# Mutations in a helical minibinder against a DUF177 domain-containing protein

This site on the DUF177 domain-containing protein from Vallitalea asks a binder to cover hydrophobic side chains while accommodating the charges beside them. A helix rich in phenylalanine and leucine adjoins loops that mix methionine with aspartate, arginine and lysine. The binder is a 72-residue protein with two helices. All structures and binding outcomes described here are computed rather than measured.

Target sequence: MKFNLTDLLSNDRMNKKISTDVSINEFKFGGITYRTADLVHIDLEITNLGYKEIKVEGSVKGTLKIPCDRCMEEVDYKVETNFSKDIKFDDDNEEKVQYIDGYNLDLEKLALNELIIDLPMKVLCSDTCKGICNQCGTNLNKGTCNCDNSEIDPRLAVFKDLFKEF

Starting binder sequence: NPKEERREHVAYKLIMLIMQALLYFIEIFEKYKKYKRKQDPDISDEEIYEIFLTNYTEYLIYEMNQIIALLN

Predicted starting complex, target first:
Amino acid sequence: MKFNLTDLLSNDRMNKKISTDVSINEFKFGGITYRTADLVHIDLEITNLGYKEIKVEGSVKGTLKIPCDRCMEEVDYKVETNFSKDIKFDDDNEEKVQYIDGYNLDLEKLALNELIIDLPMKVLCSDTCKGICNQCGTNLNKGTCNCDNSEIDPRLAVFKDLFKEF
Amino acid sequence: NPKEERREHVAYKLIMLIMQALLYFIEIFEKYKKYKRKQDPDISDEEIYEIFLTNYTEYLIYEMNQIIALLN
């Protein structure tokens, strides 16, 4: 879904508001395929700053289905992120952003960019996720196995709490 | 390709674990020091650091094994 910016760029002080849903379904980042649970909602306010420059302010809201980092079960991860970007339309810059194509703003690519920026470094299905047995692959939240030594050494358990904030 | 995707996922998560461990090393050590001093108030900072290095390394190996298990 592309929004043409030429009318906005032709009028100083012009402001445009966009509120719409985009369909992303899935994307790949960091070796993981992320899926969306629903349509992704984007709210934008676009302001002509003059001198071929615009300000794009807004928010992206959606829910991702992310595999748990210990057991791979899908977790619903709610995204609600705000952003403000200044975009300058120069002829000489080869480092163009992915969501600008000429004078068109690609809303799906903008939303995707913001989803990727907000991705968590670690997602667990619960604070008490037992994970997968490292010998047989059994999901220890759903069953048991006869393999030895899948539990954490008690001396090390404190680090689970210390790592939570990162 | 599911197998290739799992290998990429594991590699990414191992890299992220190592990066987090390095980036937050001092912060985690300071929190561990408070924890250890509550258990043994007379312990020296040098002794806490030696225990920390051993146990933190063992913890990181444990986490790496949990991540590698995703290949099963």
């Amino acid at each position: 879904m592309k929004f043409n910016l030429t009318d906005l760029l032709s009028n100083d002080r012009m402001n445009k508001k966009i509120s719409t849903d985009v369909s992303i379904n899935e994307f790949k980042f960091g070796g993981i395929t992320y899926r969306t649970a629903d349509l992704v909602h984007i709210d934008l306010e676009i302001t002509n700053l003059g001198y071929k420059e615009i300000k794009v302010e807004g928010s992206v809201k959606g829910t991702l289905k992310i595999p748990c980092d210990r057991c791979m079960e899908e977790v619903d991860y709610k995204v609600e992120t705000n952003f403000s970007k200044d975009i300058k339309f120069d002829d000489d810059n080869e480092e163009k952003v992915q969501y600008i194509d000429g004078y068109n703003l690609d809303l799906e690519k903008l939303a995707l960019n913001e989803l990727i920026i907000d991705l968590p470094m670690k997602v667990l299905c619960s604070d008490t996720c037992k994970g997968i047995c490292n010998q047989c692959g059994t999901n220890l939240n759903k069953g048991t196995c006869n393999c030895d030594n899948s539990e954490i050494d008690p001396r090390l358990a404190v680090f689970k709490d210390l790592f939570k904030e990162f | 390709n599911p197998k290739e995707e799992r290998r990429e996922h594991v590699a990414y998560k191992l890299i992220m674990l190592i990066m987090q461990a390095l980036l937050y090393f001092i912060e985690i050590f300071e929190k561990y020091k408070k924890y250890k001093r509550k258990q043994d108030p007379d312990i020296s900072d040098e002794e806490i650091y030696e225990i920390f290095l051993t146990n933190y390394t063992e913890y990181l190996i444990y986490e790496m094994n949990q991540i590698i298990a995703l290949l099963n």

In the starting model, the binder's first helix runs from target Lys28 and Ile32, past Asp69 and Met121, to the target helix bearing Phe159 and Phe163. Its second helix also meets that helix and extends toward target Arg70 and Asn134.

## H9E, Y59V and E63Q

When H9E, Y59V and E63Q are introduced into the starting design, predicted binding declines. Originally, binder His9 rests against target Ile32 and Met72, binder Tyr59 covers a patch including target Phe159 and Phe163, and binder Glu63 pairs with target Arg70. The mutant cannot be placed reliably, so lost aromatic surface and charge pairing are only plausible causes.

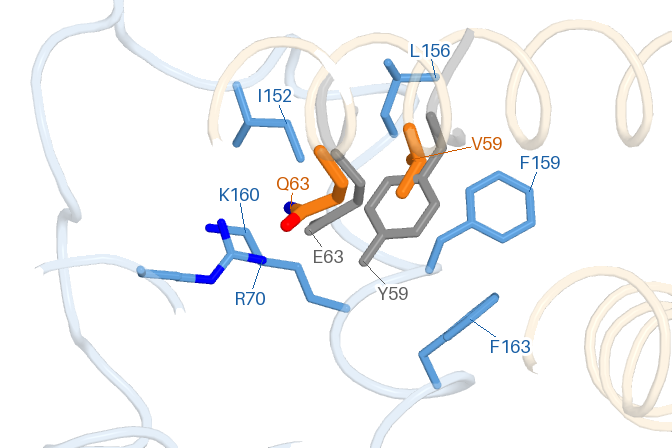
Y59V and E63Q are overlaid on the earlier pose near target Arg70, Phe159 and Phe163, with old side chains gray, new ones orange and target residues blue. Only one of the repeated predictions is pictured each time, with dashes for its possible hydrogen bonds; the discussion ignores those that don't recur across predictions.

## K13R and Q20Y

The predicted affinity conferred by K13R and Q20Y trails that of the starting design. Binder Lys13 forms a salt bridge with target Asp69 and a hydrogen bond to the target Met121 backbone, while binder Gln20 lies against target Met121 and Phe163. The new contacts are uncertain. Arginine keeps the charge, so its different shape or the bulk of tyrosine may be responsible.

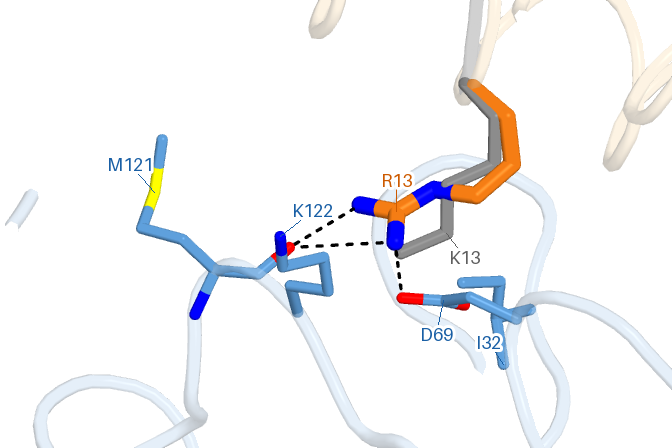
K13R is shown with target Ile32, Asp69, Met121 and Lys122.

## E5T and K13N

Applied to this binder, E5T and K13N are predicted to be detrimental to binding. They replace binder Glu5, which hydrogen-bonds to target Thr33, and the lysine paired with target Asp69. No dependable pose emerges, but a short, neutral asparagine cannot reproduce that salt bridge, which may contribute.

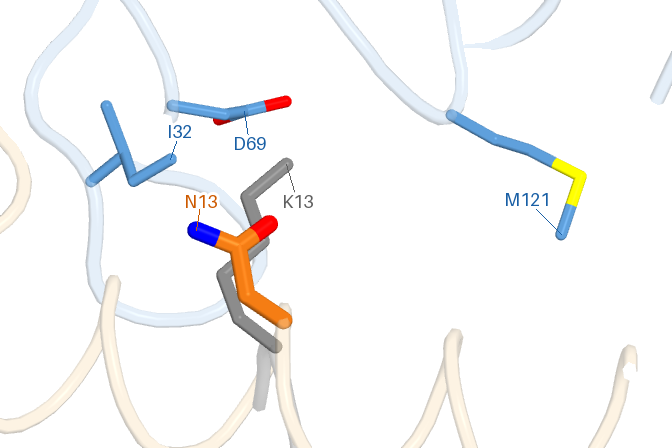
K13N is overlaid on the earlier pose beside target Ile32, Asp69 and Met121.

## E8D, F52I and L60V

For E8D, F52I and L60V, modelled binding deteriorates relative to the starting design. Beforehand, binder Glu8 pairs with target Lys28, binder Phe52 meets target Phe159, and binder Leu60 grazes target Phe163. Each replacement is smaller and might fall short of its partner, although the mutant's placement is too uncertain to confirm this.

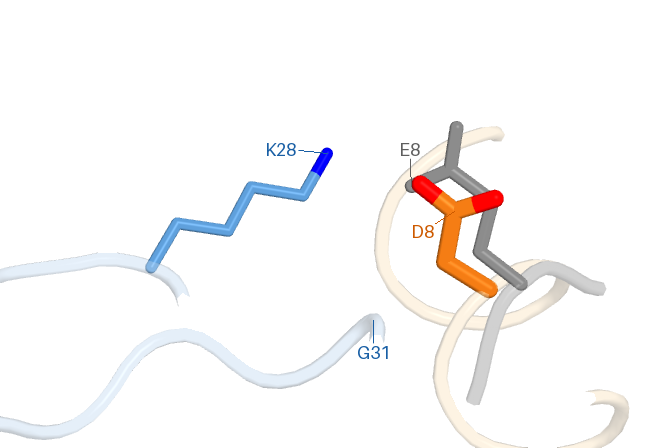
E8D is overlaid on the earlier pose near target Lys28 and Gly31.

## E58L and Q66M

When E58L and Q66M are introduced, predicted binding improves, and both are carried forward. On the second helix, binder Glu58 pairs with target Arg155 but sits near the like charge of target Asp153. Leucine keeps the contact with target Leu156 and gives up both electrostatic interactions. Binder Met66, like the glutamine before it, only brushes the target loops around Arg70 and Lys130.

Elsewhere, binder Tyr12 gains target Ile32 and binder Leu70 gains target Cys71, while binder Asn55 loses its hydrogen bond to target Arg155. Neither mutation can be credited alone.

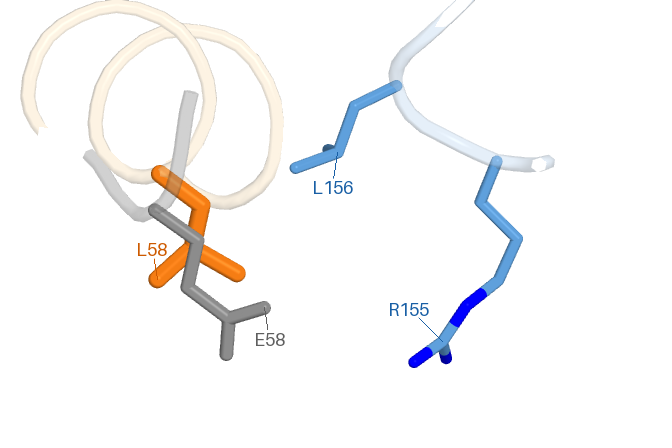
E58L is shown with target Arg155 and Leu156.

## M19L, Y24N and Y56F

The computed affinity conferred by M19L, Y24N and Y56F falls far below that of the best design so far. In that design, binder Met19 skims target Met121, binder Tyr24 contacts target Phe166, and binder Tyr56 lies against target Phe159 and Phe163. With no reliable model of the new complex, the contacts do not identify the cause.

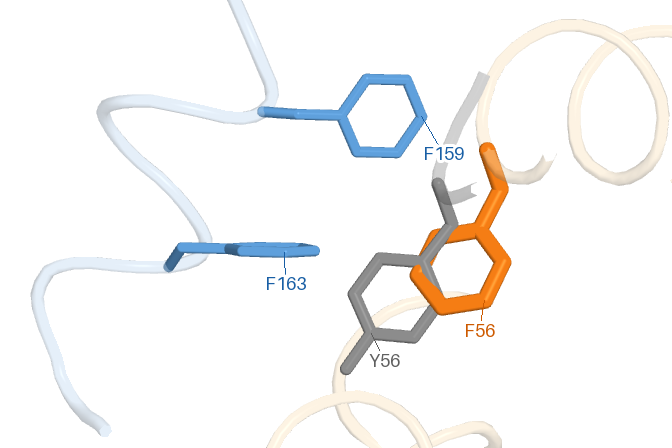
Y56F is shown with target Phe159 and Phe163.

## R6M, K13Y and A21V

Together, R6M, K13Y and A21V are predicted to be strongly detrimental. Before the change, binder Arg6 leans on target Met72 and binder Ala21 lightly touches target Phe163. The mutant's pose is unresolved. Tyrosine removes the charge that binder Lys13 offers target Asp69, a likely but unisolated contributor.

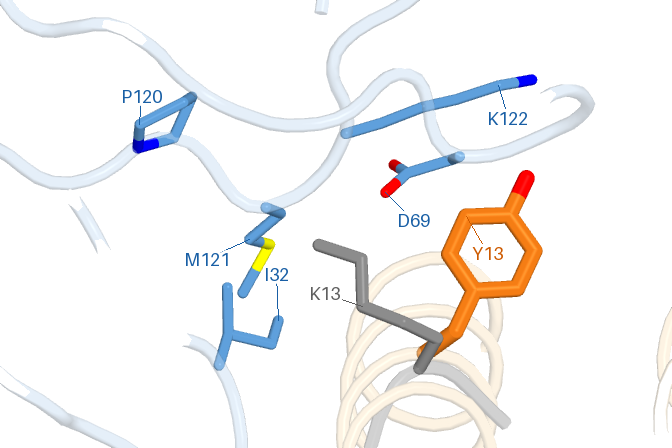
K13Y is overlaid on the earlier pose among target Ile32, Asp69 and Met121.

## L17Y, Q20I and Y24N

With L17Y, Q20I and Y24N, predicted binding improves greatly over the best design so far, and all three are carried forward. Binder Leu17 has no consistent partner, whereas Tyr17 hydrogen-bonds to target Asp69 and lies against it and target Lys122 and Phe163. Binder Ile20 keeps the glutamine's contacts with target Met121 and Phe163 and adds target Lys122 and Phe166. Binder Asn24 still touches target Phe166.

The middle of the first helix thus appears to fit more fully, with a hydroxyl for the carboxylate and nonpolar surface for the methionine and rings. Nearby packing rearranges: target Phe163 loses binder Ile28 and Tyr56 but gains binder Glu63. The improvement belongs to the combination.

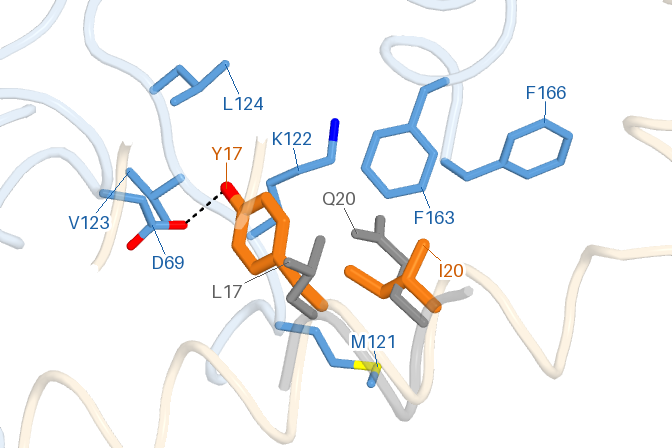
Q20I and L17Y are shown with target Asp69, Met121, Lys122, Phe163 and Phe166.

## M19L, T54I and Y56F

When M19L, T54I and Y56F enter the best design so far, predicted binding declines sharply. In the parent, binder Met19 now sits against target Met121 and binder Tyr56 against target Phe159, while binder Thr54 has no regular target contact. The mutant has no trustworthy pose, leaving the loss unexplained.

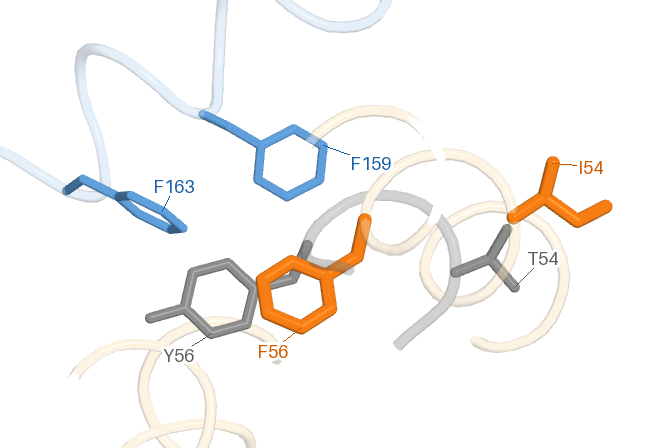
Y56F and T54I are shown with target Phe159 and Phe163.

## H9F and Y56F

The expected affinity conferred by H9F and Y56F trails that of the best design so far by a wide margin. Binder Phe9 keeps target Ile32 and Met72 and adds target Pro67 and Asp69, and binder Phe56 reaches target Phe163 as well as Phe159. However, the binder shifts, losing the salt bridge from its Glu5 to target Lys28 and the packing of its Tyr12 on target Gly30. The local gains may come at the expense of the overall fit.

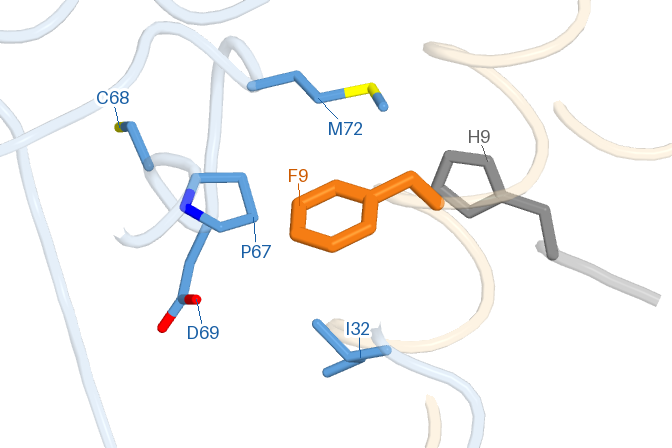
H9F is shown near target Ile32, Pro67, Asp69 and Met72, with the old binder overlaid on the new pose.

## M19L, Y56F and L60I

Applied to this binder, M19L, Y56F and L60I are predicted to be highly detrimental. Binder Phe56 again adds target Phe163, but binder Leu19 loses target Met121 and binder Ile60 has no persistent partner. Binder His9 also leaves target Met72, and binder Glu5 trades target Lys28 for Arg35. Even conservative mutations seem able to unsettle the first helix.

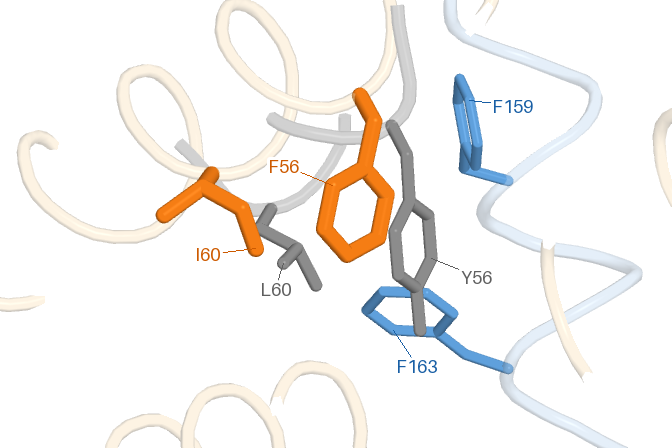
Y56F and L60I are shown with target Phe159 and Phe163.

## Y56F and L58E

For Y56F with L58E, modelled binding deteriorates severely relative to the best design so far. The replaced residues contact target Phe159 and Leu156, respectively, and the new contacts cannot be assigned. Every mutant containing Y56F has fared much worse, which suggests a role for the hydroxyl, although no target hydrogen bond accounts for it.

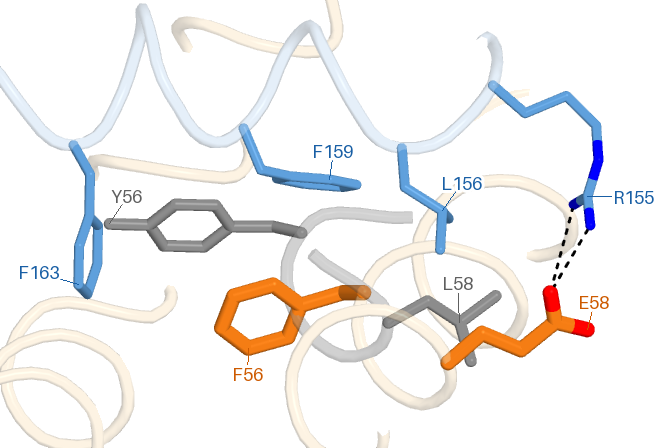
L58E and Y56F are shown with target Arg155, Leu156, Phe159 and Phe163.

## M19L and L60I

When M19L and L60I are introduced, predicted binding declines steeply, so this pair is damaging even without Y56F. Binder position 19 loses target Met121, and position 60 loses its faint contact with target Phe163. Binder Tyr17 also loses its hydrogen bond and packing with target Asp69, suggesting that altered side-chain shape disturbs neighbouring interactions.

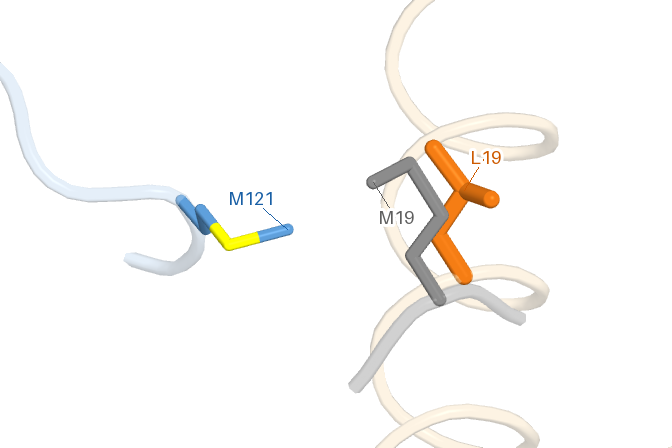
M19L is shown with target Met121.

## Y12F and I20K

The predicted affinity conferred by Y12F and I20K lies far behind that of the best design so far. Binder Tyr12 normally covers target Gly30 and Ile32, and binder Ile20 nestles among target Met121, Lys122, Phe163 and Phe166. The new arrangement is uncertain, but placing a positive charge in this largely nonpolar patch, beside another lysine, is probably costly.

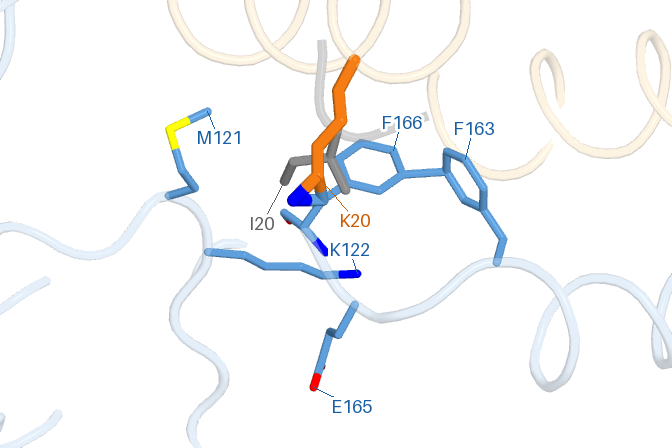
I20K is shown with target Met121, Lys122, Phe163 and Phe166.

## I20M and Y32N

In this binder, I20M and Y32N are predicted to harm binding greatly. Methionine keeps binder position 20 nonpolar but is more flexible, and asparagine removes the ring that covers target Val158, Phe159 and Leu162. Either could loosen the packing, and no credible pose is available to distinguish them.

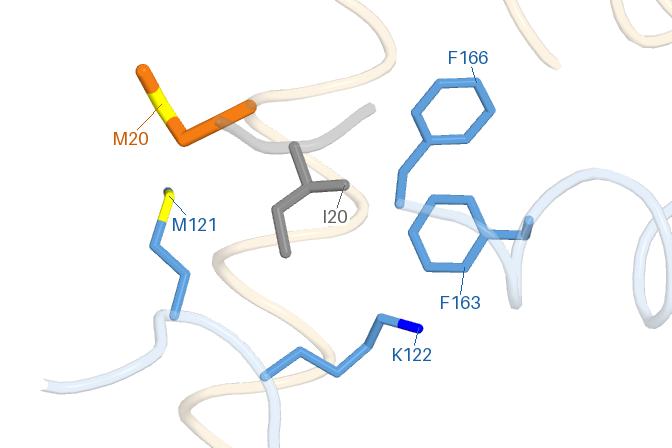
I20M is overlaid on the earlier pose among target Met121, Lys122, Phe163 and Phe166.

## M19L, L58E and I68L

With M19L, L58E and I68L, predicted binding persists about unchanged, and the best design so far is retained. Binder Leu19 keeps target Met121 this time, and binder position 68 still lacks a stable target contact. Binder Glu58 keeps target Leu156 and restores the salt bridge to target Arg155, which again hydrogen-bonds to binder Asn55.

Unless the mutations offset one another, M19L and L58E are tolerable. This points toward L60I and Y56F in the earlier losses and cautions against crediting E58L for the earlier gain.

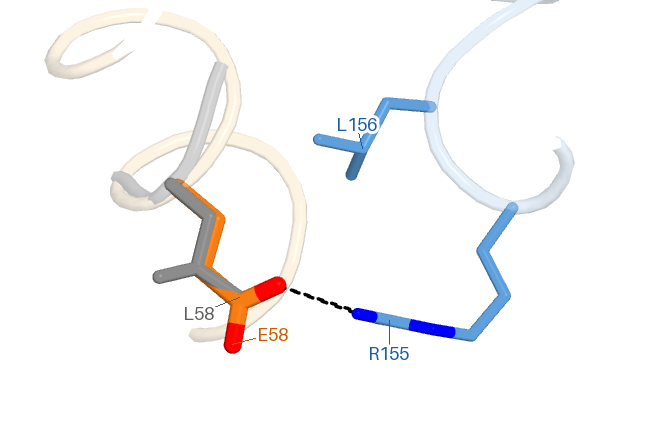
L58E is shown with target Arg155 and Leu156.

## E27K, N55H and E63K

When E27K, N55H and E63K are introduced, computed binding declines sharply. In the parent, binder Glu27 touches target Phe166, binder Asn55 meets target Leu156 and Phe159, and binder Glu63 pairs with target Arg70. Reversing the charge at position 63 could turn attraction into repulsion, though the mutant cannot be positioned well enough to tell.

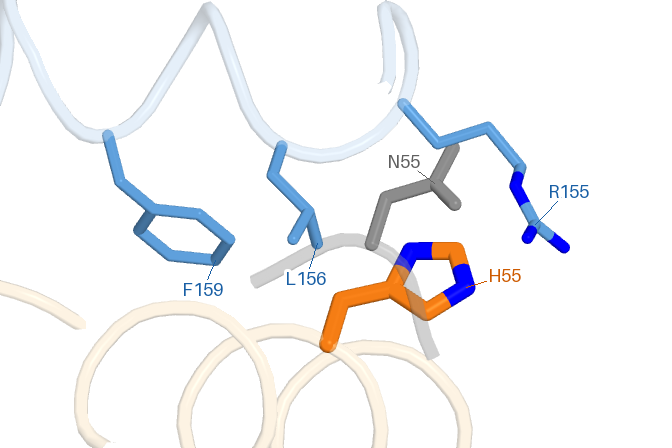
N55H is shown with target Arg155, Leu156 and Phe159.

## The design carrying L17Y, Q20I, Y24N, E58L and Q66M

The overall best design combines these five mutations. Its interface is modelled with confidence, and it is predicted to bind far better than the starting design.

Final binder sequence: NPKEERREHVAYKLIMYIMIALLNFIEIFEKYKKYKRKQDPDISDEEIYEIFLTNYTLYLIYEMNMIIALLN

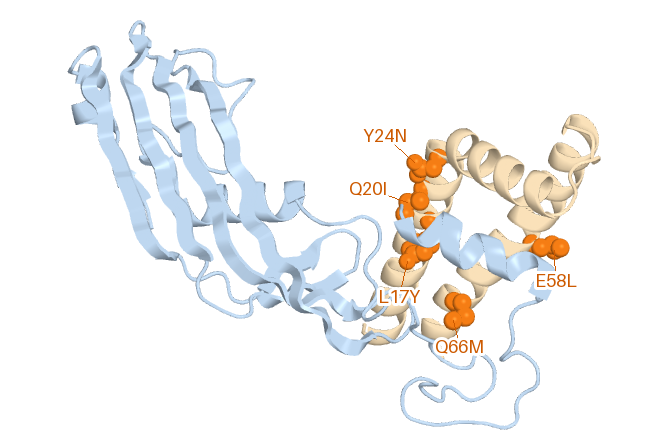
The whole final complex is shown with the target pale blue, the binder pale orange and side chains that differ from the start as orange spheres.

The predictions favor a first helix that serves target Asp69 and the adjoining hydrophobic patch together. Binder position 13 supplies a lysine for the salt bridge, position 17 a tyrosine that both hydrogen-bonds and packs, and position 20 a branched nonpolar side chain against target Met121, Phe163 and Phe166. They also favor aromatic binder residues at 32, 52, 56 and 59 around target Phe159, and a glutamate at 63 opposite target Arg70. Binder position 58 appears to accept leucine or glutamate, and position 24 does not need a ring.

Because all mutations came in combinations, the changes to avoid are inferred. In the binder, the predictions disfavor replacing Lys13, placing positive charge at 20 or 63, and shrinking the aromatics that face target Phe159. They also favor keeping binder His9, Tyr56 and Leu60, where even modest substitutions, some of which add local contacts, accompany large predicted losses.